Side-chain choices for a minibinder against a bacterial DUF4180 domain-containing protein

The target, a DUF4180 domain-containing protein: MKIKVVKRNNIDVAVVSSDKVLIRDTQSALDFITTVQYETGCNNIALNKEAISDDFFILSSCIAGEILQKFINYRVRFAIYGDFSKYTSNSLKAFMHESNKGNNVYFQSTVSLAINKLSMYDC

The starting minibinder, 85 residues long: SASAALAKALLEELEELQAMADEILEMMMKQGDEEETYKFGHKAWMELDELYSIAKKLAKQRDLEGLKKLGKVIEEYRKELDKKQ

Structure prediction before any mutation:
């Protein structure tokens, strides 16, 4: 797990990358959040898509809502960056699209776009 | 067991409801109301995610009465989707 803190628009963003899955359930999500918060003090976290279990994007696995609720409960704004073009479910696409309009979770194609989203909305 | 059989049936019904929601979204996309389409799809994803979670939790607990109550909730959701078609 590699962590780099980027400051943009007076907002600190913890940019995390991993070639291993870090988040697969609520416990691993909690471990991830608390580790990054402790090491960086950041509440705006970007993570590459490969570090999240593919089950997150499968509705019948039923883990997405529980995981995202942990980020909300810990007041962490969260961006997942990577290639989302392979997903074909219309409801998943709609979920990601509307999430990007909100303030809590973002799905962005590049790390630069993820940093931009996390640094543009602070209130 | 009775709880296992009901749980399996409810999980299969939820898969049918996901497919139904995706079909409704495809129809809504053809109508060109993009904002309402995305809002509906986001709500559907969120509601189905919660129903799956409840069903799996009740199945693990072998809670037959909870599964029966959940079946009524799922039937109400199916009726809502039917109205959207």
């Amino acid at each position: 797990m590699k962590i780099k803190v980027v400051k943009r628009n007076n907002i600190d963003v913890a940019v995390v990358s991993s070639d291993k899955v870090l988040i697969r359930d609520t416990q691993s999500a909690l471990d991830f959040i608390t580790t990054v918060q402790y090491e960086t003090g950041c509440n705006n976290i970007a993570l590459n898509k490969e570090a999240i279990s593919d089950d997150f994007f499968i509705l019948s696995s039923c883990i997405a809502g529980e995981i995202l609720q942990k980020f909300i409960n810990y007041r962490v704004r969260f961006a997942i960056y990577g290639d989302f073009s392979k997903y074909t479910s219309n409801s998943l696409k709609a979920f990601m699209h509307e999430s990007n309009k909100g303030n809590n979770v973002y799905f962005q194609s590049t790390v630069s776009l993820a940093i931009n989203k996390l640094s543009m909305y602070d209130c | 067991s009775a709880s296992a059989a009901l749980a399996k049936a409810l999980l299969e019904e939820l898969e049918e409801l996901q497919a139904m929601a995706d079909e409704i979204l495809e129809m809504m996309m053809k109508q060109g109301d993009e904002e309402e389409t995305y809002k509906f799809g986001h709500k559907a994803w969120m509601e189905l995610d919660e129903l799956y979670s409840i069903a799996k939790k009740l199945a693990k607990q072998r809670d037959l009465e909870g599964l029966k109550k959940l079946g009524k909730v799922i039937e109400e959701y199916r009726k809502e989707l039917d109205k959207k078609q």

The site comprised two mostly helical stretches of the target, Leu59 to Glu66 and Ser89 to Lys101. The binder's first helix met target Ser89, Asn90 and Ser91, with binder Asp22 supplying hydrogen bonds. Its second helix reached across both stretches, and binder Trp45 lay against target Leu59, Ser91, Leu92 and Phe95.

All structures and effects on binding here were computed predictions, with nothing measured. Each variant was made by mutating the working design, meaning the best binder up to that point, and was compared with it.

The D49Y variant, set against the starting design, was predicted to be a much stronger binder. Asp49, on the binder's second helix, had only grazed target Leu59 and the run from Cys62 to Gly65. Tyrosine rested against target Leu59, Cys62 and Gly65 and hydrogen bonded to the backbone of Cys62, Gly65 and Glu66. Small residues such as glycine leave the main chain accessible, so a ring that covers the surface and carries a hydroxyl at its tip plausibly suited this patch. D49Y was carried forward.

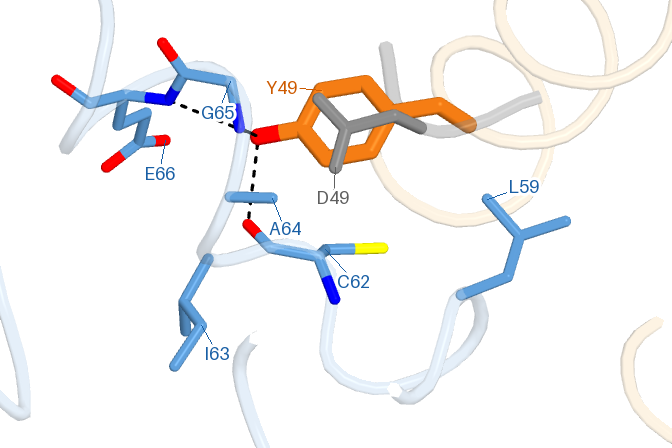
D49Y with target Leu59 and Cys62 to Glu66, showing the old side chain in gray, the new one in orange and target residues in blue. Throughout, dashed lines are the polar contacts of just the one model drawn; a bond that most other predictions lack is treated as absent in the text.

The Y52Q variant was expected to bind about as strongly as the working design. Tyr52, a turn further along the second helix, had touched target Leu59, Ser60 and Cys62. Glutamine gave up Cys62 but hydrogen bonded to the Ser60 backbone. Elsewhere, binder Glu15 and Gln18 gained contacts, while binder Tyr49 lost target Leu59. These changes seemed to cancel, suggesting that position 52 did not need a ring. The mutation was not kept.

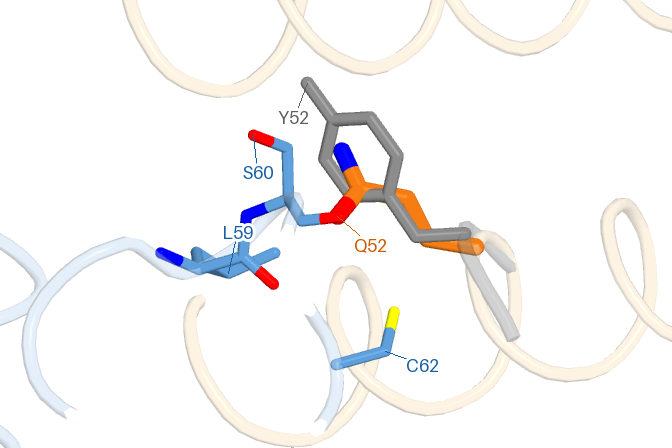
Y52Q beside target Leu59, Ser60 and Cys62.

Predicted binding after Y49N was far worse than that of the working design. Asparagine retained only the contact with target Cys62 and made none of tyrosine's backbone hydrogen bonds. A new hydrogen bond from binder Ser53 to target Glu66 did not make up the difference. Like the original aspartate, asparagine was probably too short to cover the patch, and Tyr49 stayed.

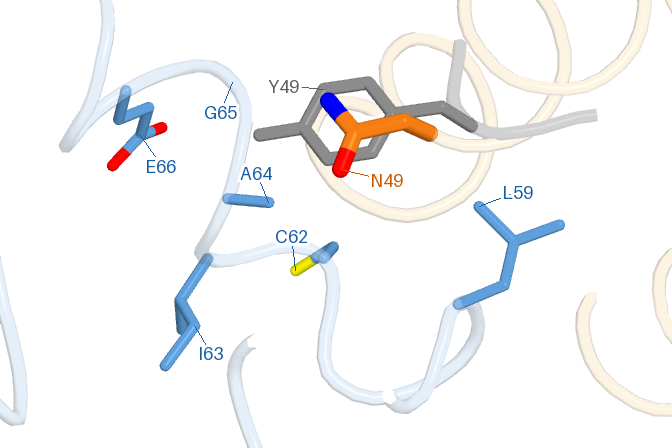
Y49N with target Leu59 and the stretch from Cys62 to Glu66.

Y49L+Y52Q made for a much looser binder in the prediction and was dropped. Leu49 lay against target Leu59 and Gly65 but had no polar group to offer the backbone, while Gln52 touched target Leu59 and Cys62. Since Y52Q alone had been about neutral, Y49L was the likelier cause. Hydrophobic bulk of leucine's size was apparently no substitute for tyrosine's reach and hydroxyl.

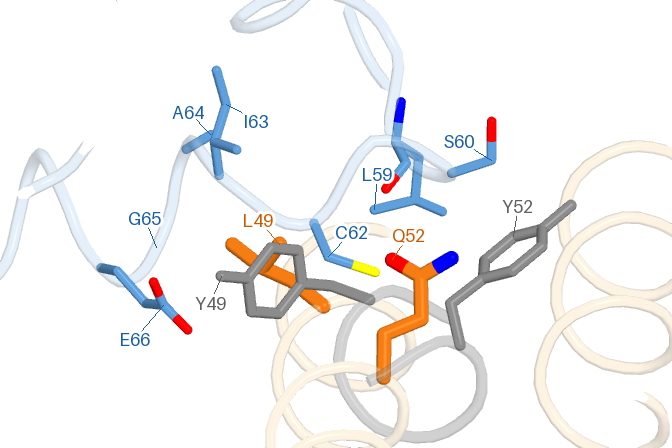
Y49L+Y52Q facing target Leu59, Ser60 and Cys62 to Glu66.

Compared with the working design, the G41H variant was computed to be a far weaker binder. Gly41, on the second helix, had sat just at the edge of contact with target Ser91 and Ala94. With histidine there, the binder could not be placed reliably on the target. A glycine with little contact can look like a gap to fill, but this one may have marked an approach too close for a ring. Glycine was retained.

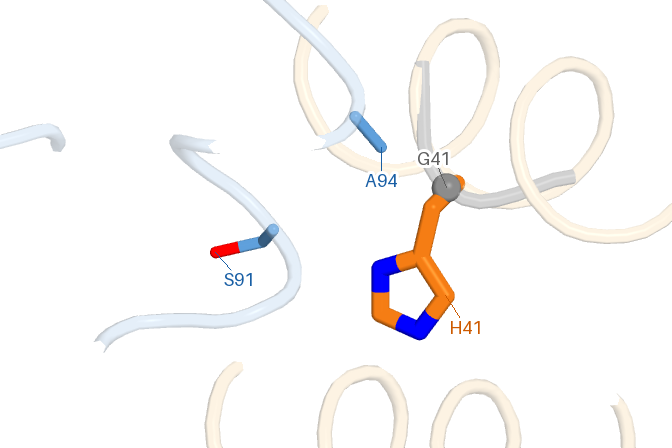
G41H opposite target Ser91 and Ala94.

The W45I+L48I variant was predicted to bind much less strongly and was set aside. Binder Trp45 had bridged both parts of the site, touching target Leu59, Ala64, Ser91, Leu92 and Phe95, and binder Leu48 had added cover over Leu59. The variant gave no dependable arrangement to inspect. Losing the broad indole from this largely hydrophobic surface was a plausible cause, as was putting beta-branched residues in a helix, but neither mutation was tested alone.

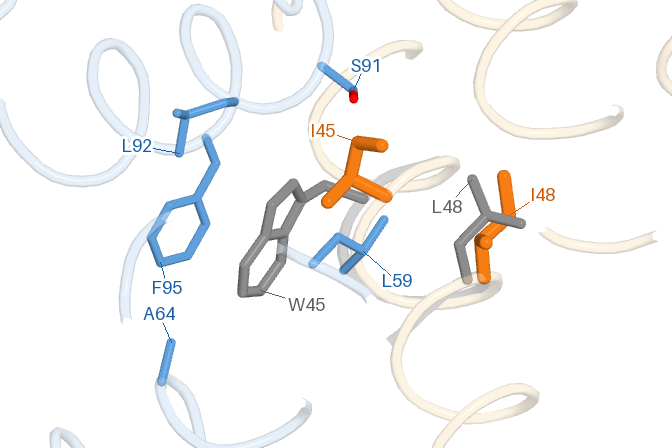
W45I+L48I laid onto the earlier design's pose, with target Leu59, Ala64, Ser91, Leu92 and Phe95.

Modelled binding after H42R+Y49L fell far below that of the working design. His42, on the second helix, had leaned on target Phe95 and Glu98, whereas arginine found no consistent partner despite its charge being opposite to the glutamate's. Leu49 touched target Leu59, Cys62 and Ala64 without tyrosine's hydrogen bonds, and the binder shifted on the site. Leu49 had already figured in a large loss, so arginine's share was unclear. Neither mutation was kept.

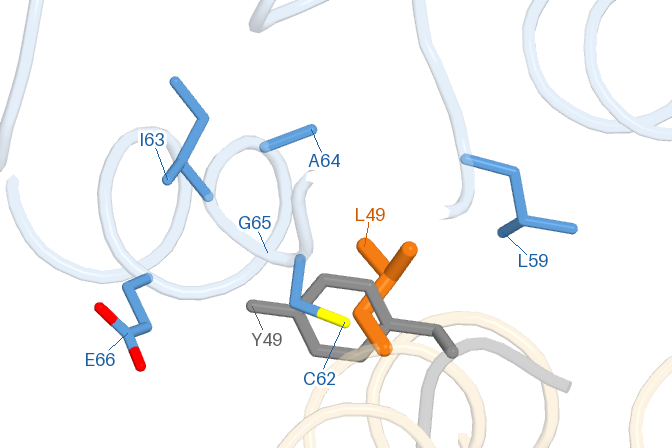
Y49L, from H42R+Y49L, with target Leu59 and Cys62 to Glu66.

K56H left the binder neither tighter nor looser in the prediction. At this end of the second helix, lysine and histidine both hydrogen bonded to the backbone of target Ser60 and rested on target Cys62. Either side chain can donate a hydrogen bond, which probably explained the even exchange. The working design kept Lys56.

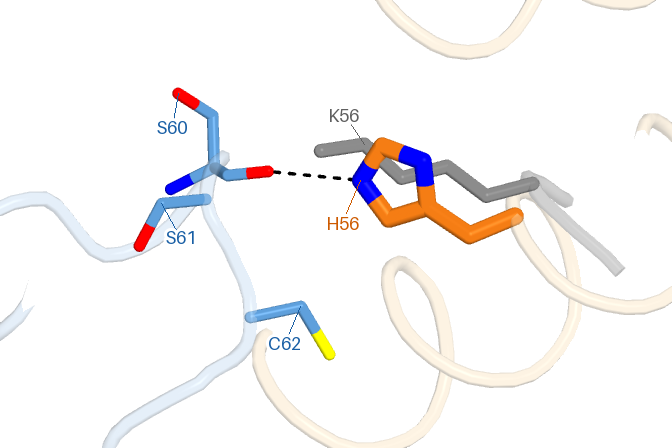
K56H next to target Ser60, Ser61 and Cys62.

The D22A variant came out as a far weaker predicted binder than the working design. From the first helix, Asp22 had hydrogen bonded to the side chains of target Ser89 and Ser91 and to the backbone of Asn90 and Ser91. The target passes from a loop into a helix there, where free backbone amides and serine hydroxyls typically suit a carboxylate. Alanine's methyl group cannot accept such bonds, which may be why no trustworthy complex emerged. Asp22 stayed.

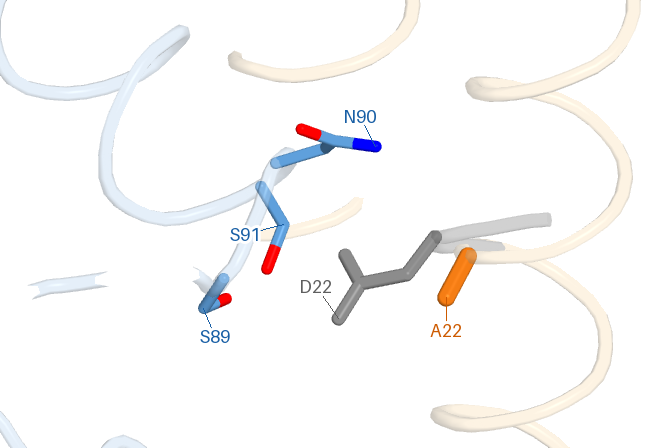
D22A against target Ser89, Asn90 and Ser91.

The Y38R variant was expected to bind much less strongly and was not adopted. Tyr38, early in the second helix, had lain across target Ala94, His97 and Glu98. Arginine held on to His97 alone and brought its positive charge near target Lys101. Lost packing and charge repulsion probably both contributed, even with the acidic Glu98 close by.

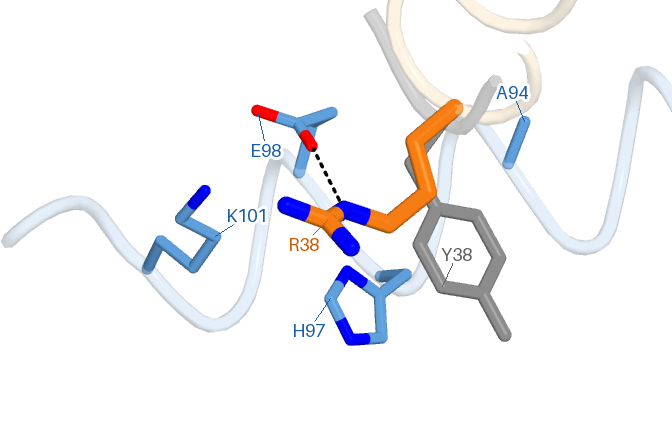
Y38R with target Ala94, His97, Glu98 and Lys101.

Computed binding after G41T was far worse than that of the working design. As with histidine, the binder had no well-defined placement, so there were no new contacts to interpret. Threonine is smaller but branches close to the backbone, and it may still have crowded target Ser91 and Ala94. Gly41 again remained.

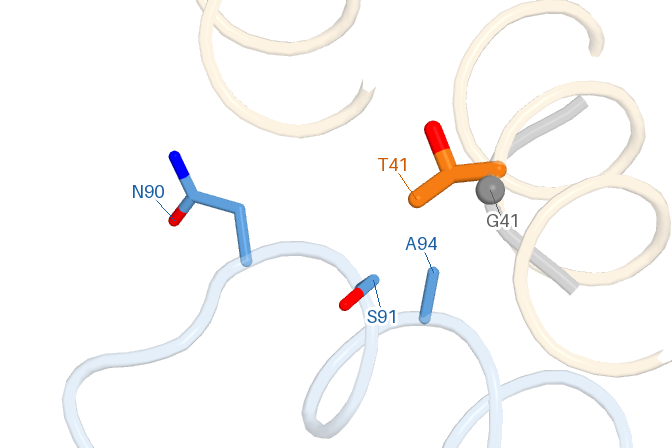
G41T near target Asn90, Ser91 and Ala94.

E26V+G41A was predicted to loosen binding greatly and was discarded. Glu26, on the first helix, had only brushed target Asn90, and the variant's position on the target was uncertain. The result fitted the idea that even a methyl group was too much at binder position 41, although an effect of Val26 could not be excluded.

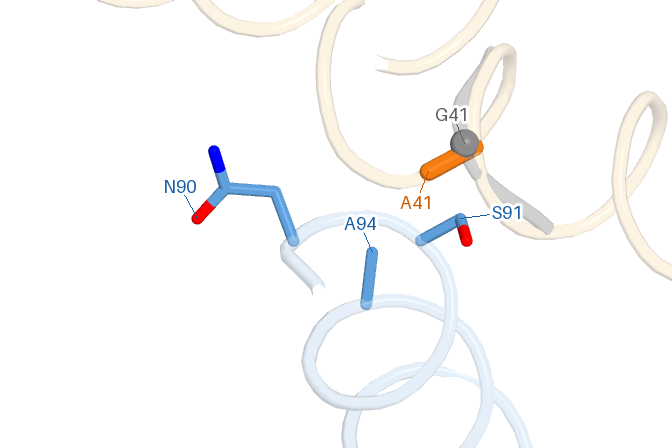
G41A, from E26V+G41A, near target Asn90, Ser91 and Ala94.

The H42A variant, set against the working design, was predicted to be a stronger binder. Alanine kept the contact with target Glu98 and lost the one with Phe95, while binder Gln18 gained a hydrogen bond to target Ser89. The local contacts did not explain the gain, though a smaller side chain may have let the helices settle more comfortably. H42A joined D49Y in the working design.

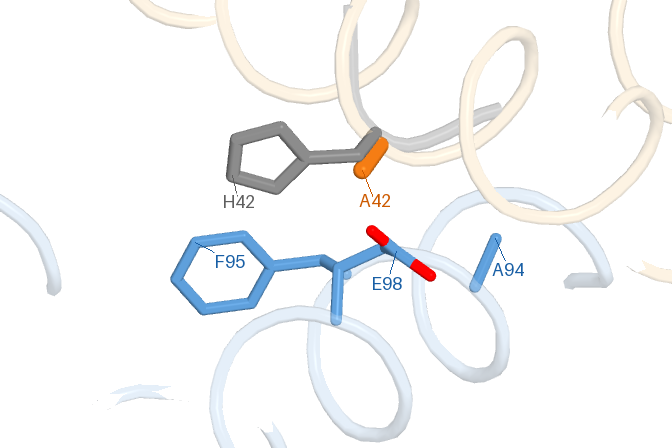
H42A beside target Ala94, Phe95 and Glu98.

The L25A+Y52R variant was modelled as binding far less strongly. On the first helix, Leu25 had covered target Asn90 and Ser91, while alanine reached only Asn90. Binder Asp22 and Met29 also lost their packing against that asparagine. Arg52 touched the same target residues as tyrosine had, Leu59, Ser60 and Cys62. The contacts pointed toward poorer support around Asn90, but a cost from arginine remained possible. Both mutations were left behind.

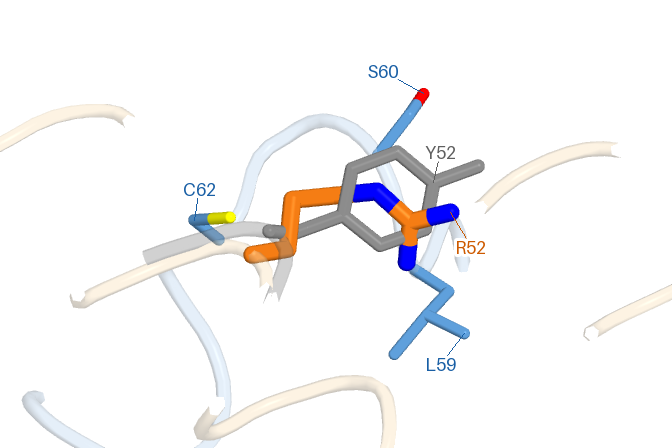
Y52R, from L25A+Y52R, with target Leu59, Ser60 and Cys62.

Predicted binding after L25I+Y52M was better than that of the working design. Ile25 preserved contact with target Asn90 and Ser91, and Met52 lay against target Leu59 and Ser60, giving up Cys62. Binder Glu15 picked up target Ser60 and binder Gln18 hydrogen bonded to target Ser91, while binder Met29 lost target Asn90. Reshaping these side chains while keeping hydrophobic bulk may have improved the fit, but the credit could not be divided. Both were carried forward.

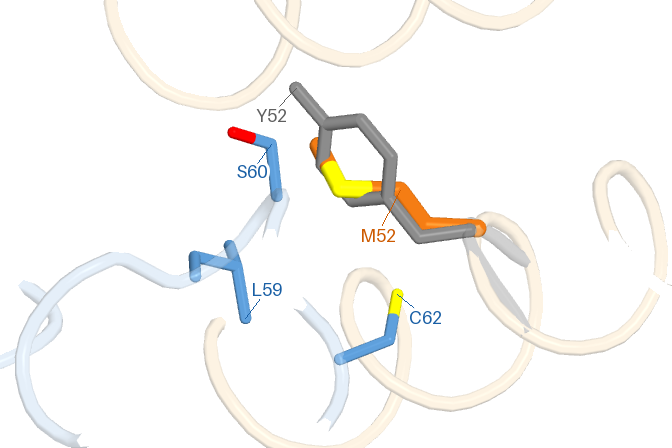
Y52M, from L25I+Y52M, with target Leu59, Ser60 and Cys62.

A42K+Y49Q was expected to make the binder much looser and was not retained. Lys42 reached target Phe95 and Glu98, as histidine once had. Gln49 touched target Leu59 and Cys62 and hydrogen bonded to the Gly65 backbone, but lacked tyrosine's bonds to Cys62 and Glu66. Both mutations removed a residue that had improved the prediction, so either could have contributed.

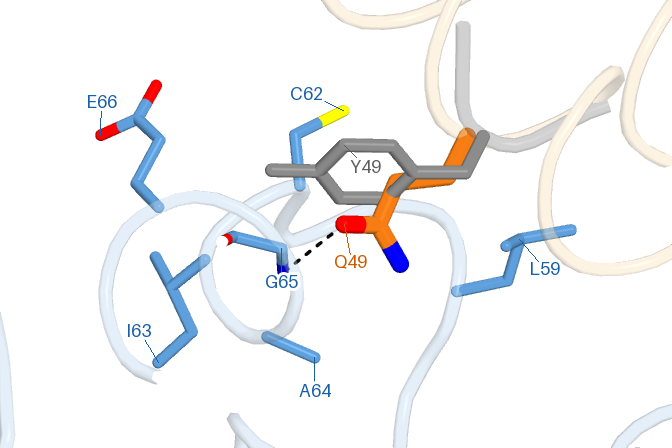
Y49Q, from A42K+Y49Q, with target Leu59 and Cys62 to Glu66.

Relative to the working design, the Y38S+A42M variant was computed to be a weaker binder. Ser38 hydrogen bonded to target His97 and Glu98 but no longer covered Ala94. Met42 reached target Phe95, while binder Met46 lost its contact with that same ring. The new hydrogen bonds apparently did not repay the loss of tyrosine, the extra bulk at position 42, or both. The pair was not kept.

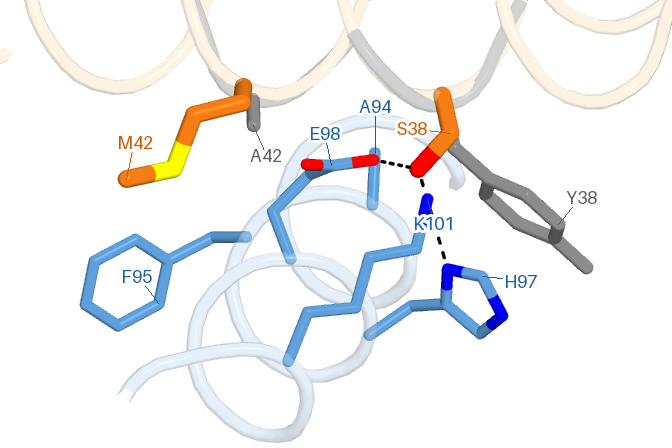
Y38S+A42M along target Ala94, Phe95, His97, Glu98 and Lys101.

The L48D variant was predicted to bind less strongly. Aspartate still touched target Leu59, but binder Glu15 lost target Ser60, and binder Lys56 lost a hydrogen bond to the backbone of target Ser61. A carboxylate beside a leucine sheds water without gaining a polar partner, which probably made this contact less favorable. Leu48 stayed.

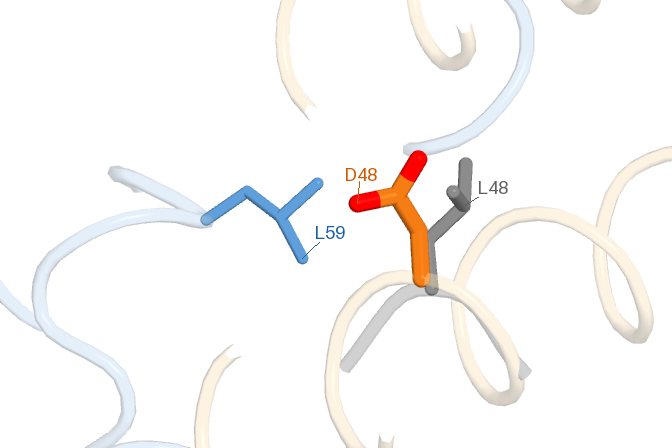
L48D against target Leu59.

The best design overall carried L25I+H42A+D49Y+Y52M. It was predicted to bind far better than the start, and its interface was modelled with confidence.

Its sequence: SASAALAKALLEELEELQAMADEIIEMMMKQGDEEETYKFGAKAWMELYELMSIAKKLAKQRDLEGLKKLGKVIEEYRKELDKKQ

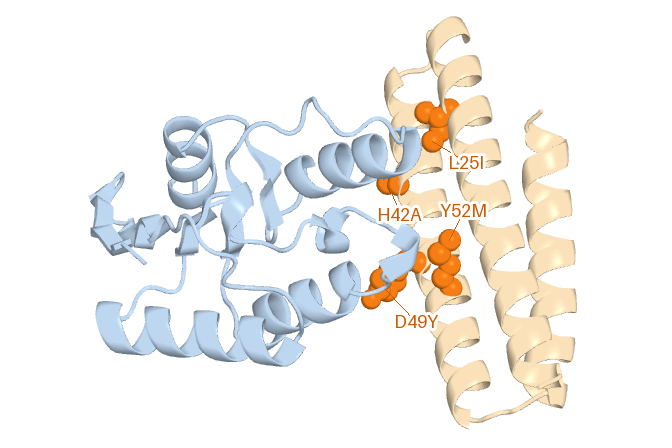
The whole final complex, with the target in pale blue, the binder in pale orange and the side chains that differ from the start as orange spheres.

For this target, the predictions favored an interface built around binder Tyr49, Asp22 and Trp45. Position 49 called for a long aromatic side chain able to hydrogen bond to the backbone of target Cys62, Gly65 and Glu66, and designs with aspartate, asparagine, leucine or glutamine there all fared much worse. Position 22 suited a carboxylate facing target Ser89 to Ser91. Trp45 supplied a broad ring between target Leu59 and Phe95, although it was only changed together with Leu48.

Around that core, the predictions favored small binder residues facing the target helix that carries Ala94, with glycine at 41 and alanine at 42. They also favored tyrosine at 38 and hydrophobic side chains at 25 and 48. Binder positions 52 and 56 were more tolerant, with Met52 doing best in partnership with Ile25. The changes to avoid were adding a side chain at 41, stripping the hydrogen bonding groups from 22 or 49, placing a positive charge at 38 near target Lys101, and setting a negative charge at 48 against target Leu59.